# Side-chain requirements at a nanobody interface with SoxS

The site considered here on SoxS, a protein from Hyphomicrobiales, poses a mixed chemical problem. Aromatic and aliphatic groups on its loops and helices lie among charged residues, so a binder must cover nonpolar surface without stranding charges away from water. All structures and binding outcomes described here are computed, not measured.

The target sequence is: MFHSRSCPWCAAWDRDIGPVYGKTPEGRLLTLRRVDADRSTDGGVRLSRPVDVTPTFVIVACGREVGRITGYPGEDHFWGLLGIEIERLRTTLATKC

The starting binder, a 116-residue nanobody, is: EVQLQASGGGLVQAGGSLRLSCAASRSLSDFVVWGWYRQAPGKQRELVASIDSDGDTKYPDSVKGRFAISRDNAENTVYLQMNSLKPEDTAVYYCNTFNQADGSFWGQGTQVTVSS

Backbone model:
């Protein structure tokens, strides 16, 4: 999760999703790591394109971006897109580095 | 501070097609993601299509290959083309957009009813 210090939508995600994320199958498959976008442009990840919106959720496999969720319109958007990306990436996420 | 107006719903027979429109009151270039959602009675609202500012589209498997999202920046409108409609697609359809400055904006629902 790429975030910034004054990010209301990052705070909204933390209220809505944050308490339960690690308890879900999705959260157990994809461990959340926070990146301060004010301090790092890439968080040590090989990005397919720059992150210029917060929050942005980059799905990483073997140190590179394999998927992305831009912004946080709400819970339905986040869970909907995360589910879509997990299904698209099943083989990629199962592959060892 | 954007107004979204969803339209194009109606009654259609199974196997038919509809195109939904989501007209925005200002330029779509100010926003970074657009989505279509649906909610059937007694069910949770679900995302059925997403398009971002780079033109990347995403669909759940339940509609993949049947639904297509697109946008027209000149008309400030986002479309959902729905083909091969099934009775299970019956729901109220909502459009949504997001920008970092102002957050999330929702359109009014439009009813889609698919009869067998």
């Amino acid at each position: 999760m790429f975030h910034s210090r004054s990010c209301p939508w990052c705070a909204a995600w933390d209220r809505d999703i944050g308490p339960v994320y690690g308890k879900t199958p999705e959260g157990r498959l994809l461990t959340l790591r926070r990146v301060d976008a004010d301090r790092s442009t890439d968080g040590g990840v090989r990005l397919s394109r720059p992150v210029d919106v917060t929050p942005t959720f980059v799905i990483v496999a073997c140190g590179r971006e394999v998927g992305r969720i831009t912004g946080y319109p709400g819970e339905d958007h986040f869970w909907g897109l995360l589910g879509i990306e997990i299904e698209r990436l099943r083989t990629t996420l199962a592959t060892k580095c | 501070e954007v107004q979204l107006q969803a339209s194009g719903g109606g009654l259609v027979q199974a196997g038919g097609s509809l195109r939904l429109s989501c007209a925005a009151s200002r330029s779509l270039s100010d926003f970074v993601v657009w989505g279509w959602y649906r909610q059937a009675p007694g069910k949770q609202r679900e995302l059925v299509a997403s398009i971002d500012s780079d033109g990347d589209t995403k669909y759940p498997d339940s509609v993949k290959g049947r639904f297509a999202i697109s946008r027209d920046n000149a008309e400030n409108t986002v479309y959902l083309q729905m083909n091969s409609l099934k009775p299970e697609d019956t729901a109220v359809y909502y459009c949504n957009t997001f920008n970092q400055a102002d957050g999330s904006f929702w359109g009014q629902g439009t009813q889609v009813t698919v009869s067998s």

Numbering is sequential along each chain, and residues belong to the binder unless assigned to the target. Each variant derives from the reference, the best design so far, and only an improvement is carried forward.

## CDR1 and the acidic side of CDR2

The first variant combines V33M and D54Y. V33 rests against target H77, while D54 lies along target R49 and forms a salt bridge with it. If these mutations are made, binding is predicted to be comparable. M33 additionally reaches target P73, and Y54 still touches target R49 without the charge pairing.

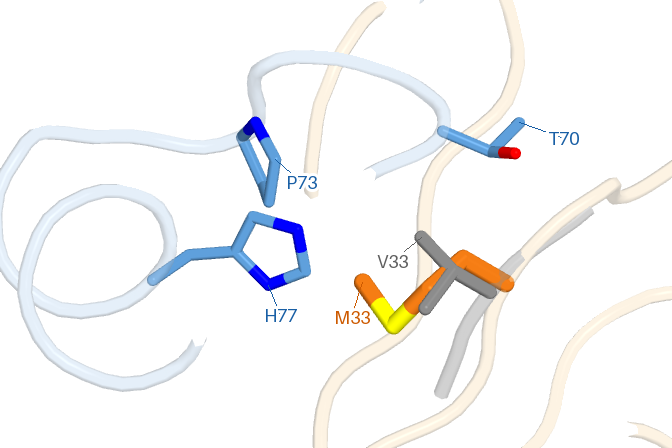
V33M beside target T70, P73 and H77, with the old side chain gray, the new one orange and target residues blue. Dashes in these pictures mark polar contacts in a single prediction; the text counts only contacts that most of the models share.

V32A shortens a side chain touching target V53 and T70, and D54S removes a charge facing target R49. Incorporating both is predicted to leave affinity about the same. A32 retains only target V53, S54 keeps contact without the salt bridge, and Y37 loses its hydrogen bond to target H77. The lost interactions appear dispensable.

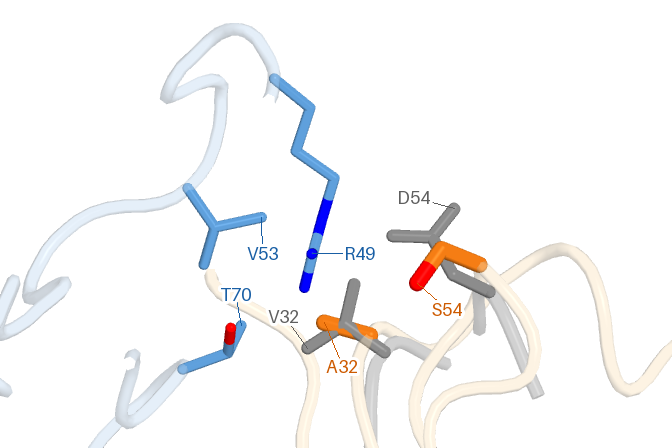
V32A and D54S with target R49, V53 and T70.

## CDR3 and CDR2 against the target loops

Y59L alters a residue that grazes target I84, while F98R replaces a ring lying against target W9, G71, Y72 and P73. In the model, this variant looks like a far worse binder than the reference. No reliable bound arrangement emerges. Burying a charge among nonpolar groups is a plausible cause, although neither mutation is isolated.

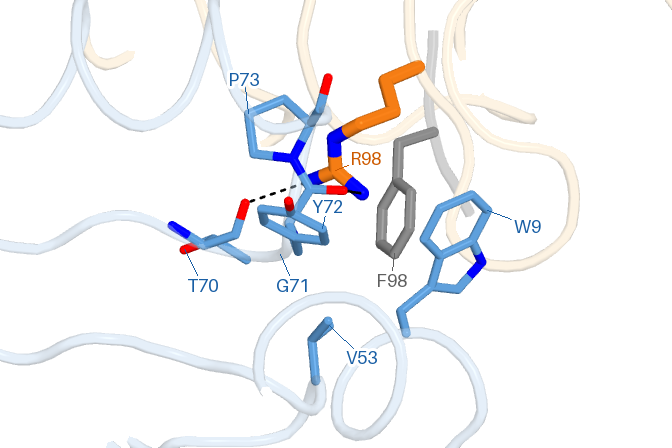
F98R among target W9, G71, Y72 and P73.

V32Y enlarges the side chain beside target V53 and T70. Its companion, Q100T, replaces a glutamine that touches target V53, hydrogen-bonds to the side chain and backbone of target T54, and bonds through its own backbone to target W9. This variant is expected to bind far less avidly than the reference. Its placement is uncertain; tyrosine may crowd the loop, or threonine may fall short of it.

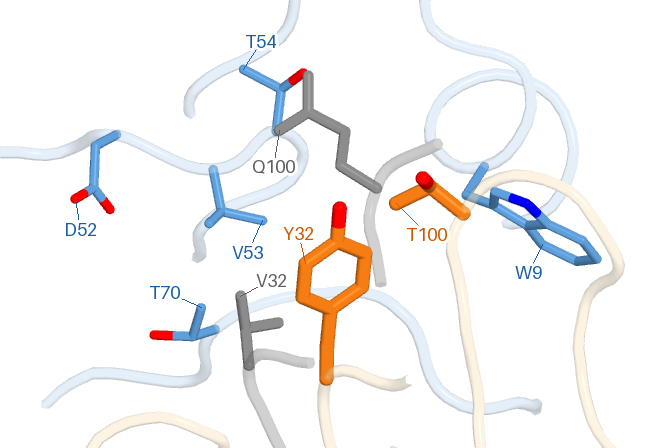
Q100T and V32Y with target W9, V53, T54 and T70.

D54E lengthens the acid paired with target R49. The binder carrying it is predicted to match the reference. E54 touches the arginine but forms no salt bridge, again suggesting that this pairing contributes little.

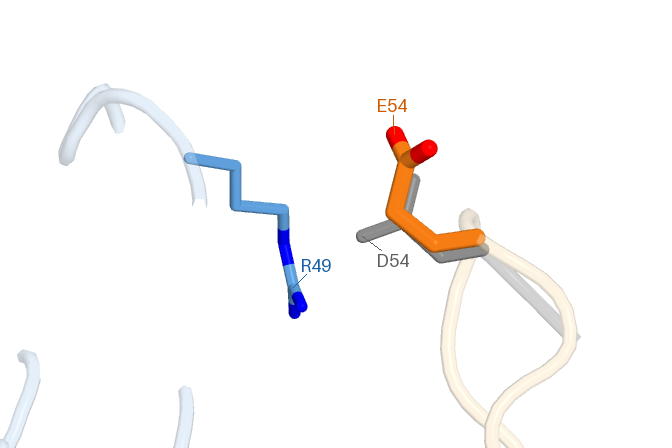
D54E beside target R49.

D56W replaces another salt-bridge partner of target R49 and comes with Y59L, at the fringe of target I84. With the reference as the baseline, the pair lowers predicted affinity. The complex cannot be modelled with confidence, so contacts do not reveal which mutation is responsible.

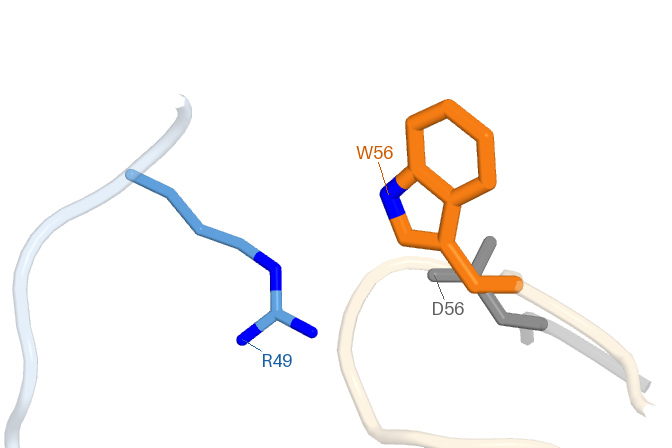
D56W beside target R49.

## CDR3 near target T54, W9 and P73

Q100H replaces the glutamine bonded to target T54, and G103L adds a side chain where glycine skims target W9. If both are made, binding is predicted to be far poorer. No dependable pose results. Histidine may not reproduce the amide's geometry, or the loop may need glycine's flexibility.

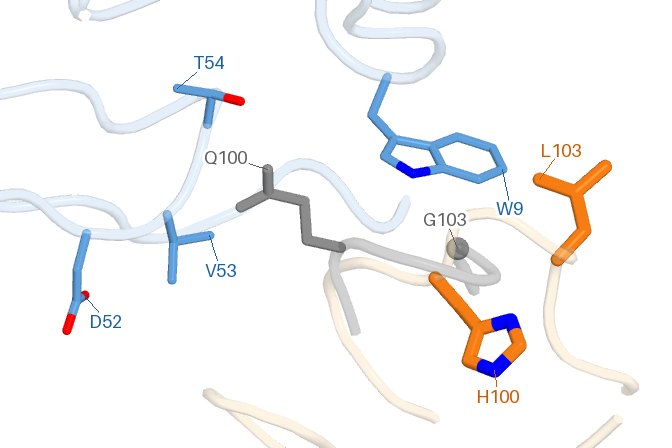
Q100H and G103L, laid onto the earlier design's pose, with target W9, V53 and T54.

S104V changes a small polar residue resting on target P73. Incorporating it is expected to boost affinity, and the variant becomes the reference. V104 touches the same proline, whose nonpolar ring probably suits a methyl group better than a hydroxyl.

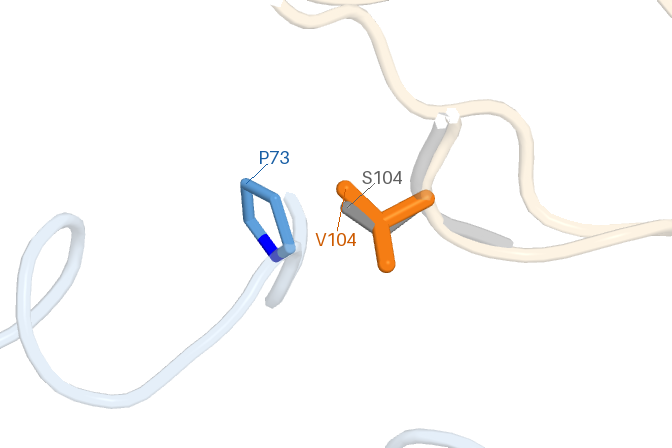
S104V beside target P73.

Q100I removes the amide bonded to target T54, while V104W enlarges the residue on target P73. Computationally, this variant looks like a much worse binder than the reference. It has no trustworthy placement, leaving lost hydrogen bonds and excess bulk as possible explanations.

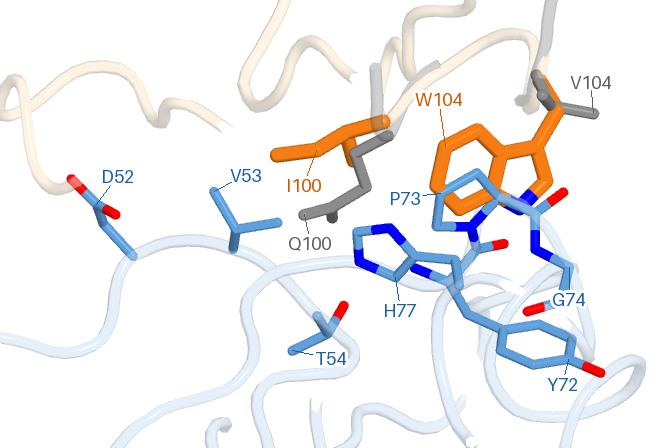
Q100I and V104W, laid onto the earlier design's pose, with target T54, Y72 and P73.

## CDR2 between helix and loop

S50N and S53R alter serines with little role in contact: S50 only brushes target H77 and L81, and S53 has no consistent partner. The variant is predicted to bind more avidly than the reference, and both mutations are carried forward. N50 settles against target L81 and R53 forms a salt bridge with target D52, although Y37 no longer packs against target H77. Either new contact could explain the gain.

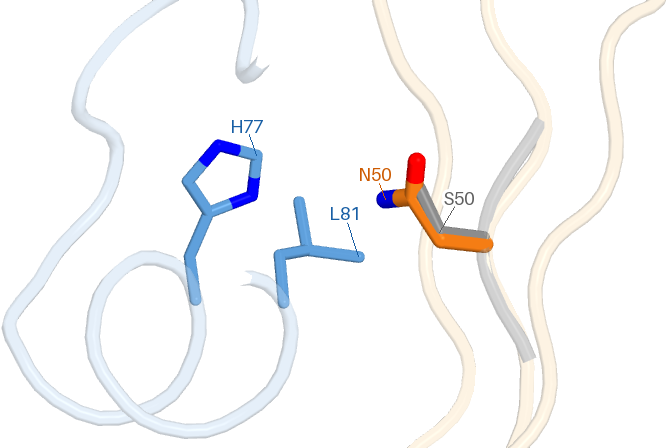
S50N with target H77 and L81.

## The surfaces around target W9 and R49

D56S removes an acid paired with target R49, and F98H changes the ring against target W9, G71, Y72 and P73. The binder carrying both is predicted to fall far short of the reference. Its pose is unresolved, and either a missing charge or a more polar ring could contribute.

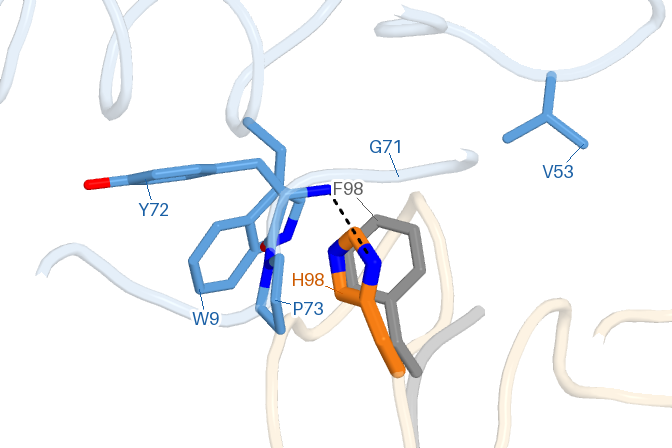
F98H, from the double variant, with target W9, Y72 and P73.

F98H is next made alone, replacing the same phenylalanine. Relative to the reference, it sharply lowers computed affinity and is thus sufficient for a large loss. H98 hydrogen-bonds to target W9 and retains target G71 and P73, but leaves target Y72. Elsewhere, D56 parts from target R49, K58 from target I84, and the Q100 backbone from target W9. A hydrogen bond apparently cannot replace hydrophobic coverage here.

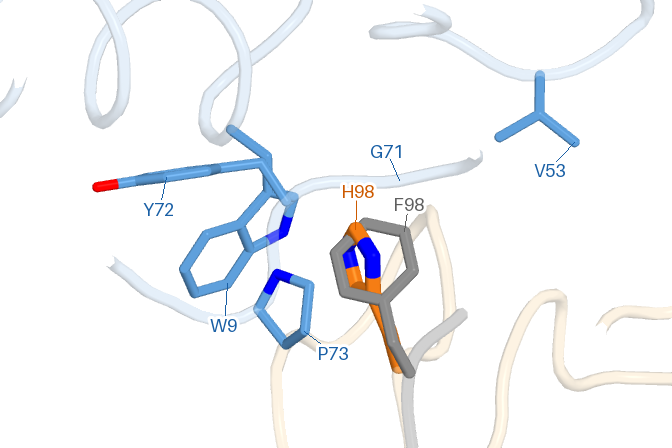
F98H alone with target W9, G71, Y72 and P73.

D102S neutralizes a residue that scarcely meets target W9. If it is made, binding is predicted to be comparable. S102 has no stable target contact, consistent with a peripheral position. Meanwhile, V104 gains target W9 and V33 loses target H77.

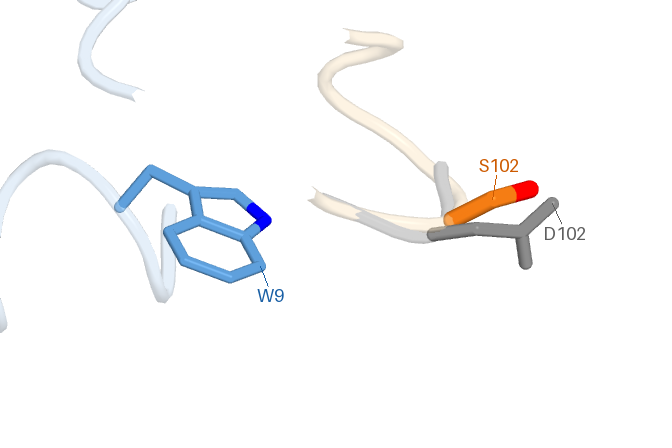
D102S near target W9.

D54T places a neutral, branched residue where aspartate pairs with target R49. Incorporating it is not expected to alter affinity appreciably. Threonine keeps the contact, but the salt bridges from both positions 54 and 56 disappear, suggesting that neither is essential.

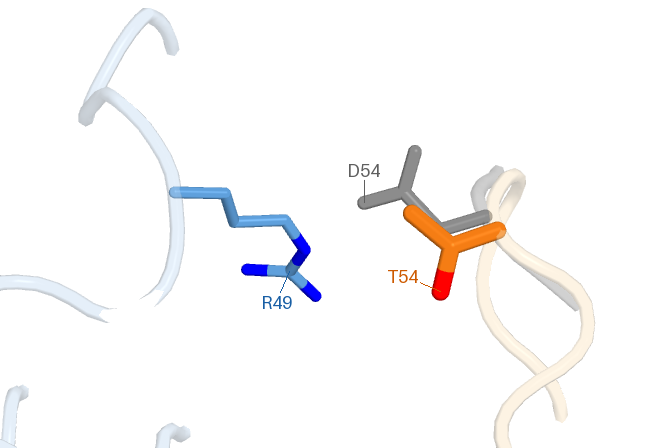
D54T beside target R49.

F98W enlarges the ring on target W9, G71, Y72 and P73, while A101I changes a residue that only grazes target W9. In the model, this variant looks like a better binder than the reference, which it replaces. W98 keeps those contacts and adds target V53 and P55, whereas I101 finds no lasting partner. V104 gains target W9, and Q100 loses its hydrogen bonds to target W9 and the target T54 side chain. Broader aromatic coverage is a plausible explanation, but the mutations are not tested separately.

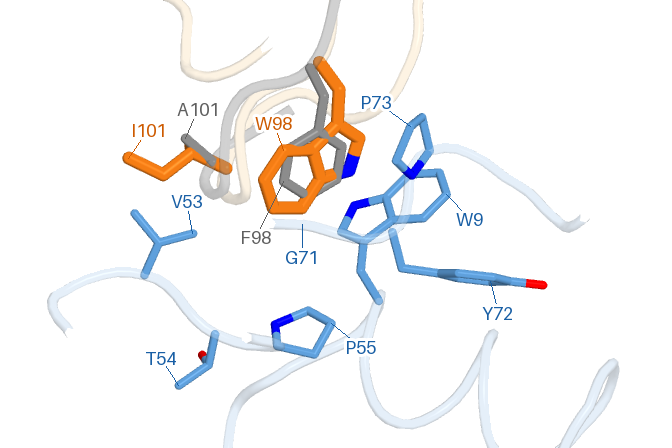
F98W and A101I with target W9, V53, P55, Y72 and P73.

## CDR2 and the end of CDR3

D52V removes a binder salt bridge to target R49, and V104F enlarges the residue touching target W9 and P73. This variant is expected to bind far less avidly than the reference. V52 meets target T70 instead, while F104 keeps valine's partners. Packing is lost between Y37 and target D76, L47 and target G80, and W98 and target Y72. The missing charge, the added bulk or both may unseat the binder.

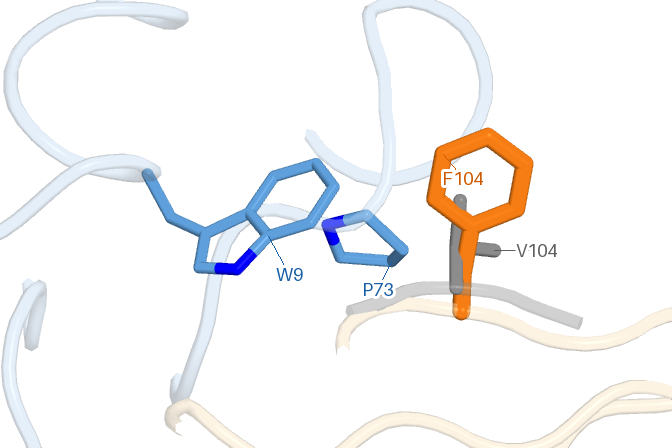
V104F with target W9 and P73.

N50F puts a ring where asparagine meets target L81, and V104P constrains the backbone beside target W9 and P73. The binder carrying both is predicted to underperform the reference. F50 adds target H77, P104 keeps valine's contacts, and Q100 regains its backbone bond to target W9. K58 exchanges a hydrogen bond to the target R68 backbone for a salt bridge with target E85, and approaches the like charge of target R88. These mixed changes do not clearly explain the loss.

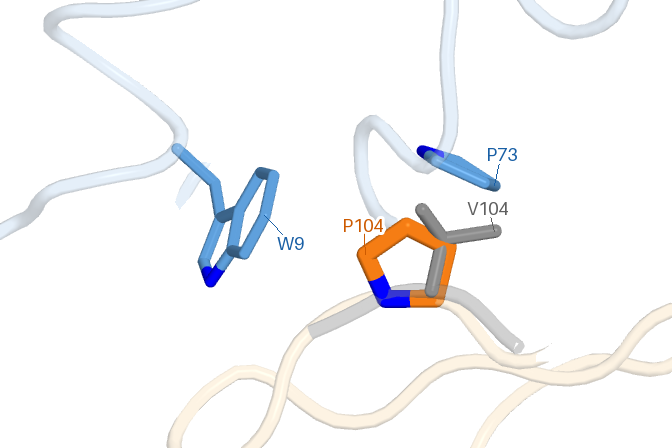
V104P with target W9 and P73.

## The interface as a whole

The best design carries S50N, S53R, F98W, A101I and S104V. It is predicted to bind far better than the starting nanobody, with moderate confidence in its modelled interface.

Its sequence is: EVQLQASGGGLVQAGGSLRLSCAASRSLSDFVVWGWYRQAPGKQRELVANIDRDGDTKYPDSVKGRFAISRDNAENTVYLQMNSLKPEDTAVYYCNTWNQIDGVFWGQGTQVTVSS

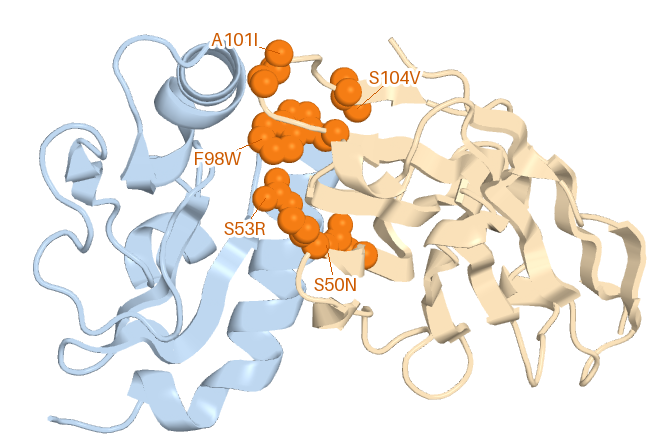
The final complex, with the target pale blue, the binder pale orange and side chains that differ from the start as orange spheres.

The predictions favor a large hydrophobic aromatic at position 98, covering the surface around target W9, Y72 and P73, and a compact nonpolar residue such as valine at 104. They also favor retaining Q100 against the target T54 backbone and binder D52 opposite target R49, though that evidence comes from paired mutations. N50 and R53 are favored together, but the R53 salt bridge does not persist in the final model. L47, K58 and P60 cover the target helix spanning G80 to E85, and R45 pairs with target D76; none of these is tested by mutation.

Position 54 tolerates varied side chains, and position 102 does not appear to need its charge. The predictions argue most directly against a polar ring at 98. Less certainly, because other mutations accompany them, they disfavor a charge at 98, replacement of Q100, and large aromatics or proline at 104.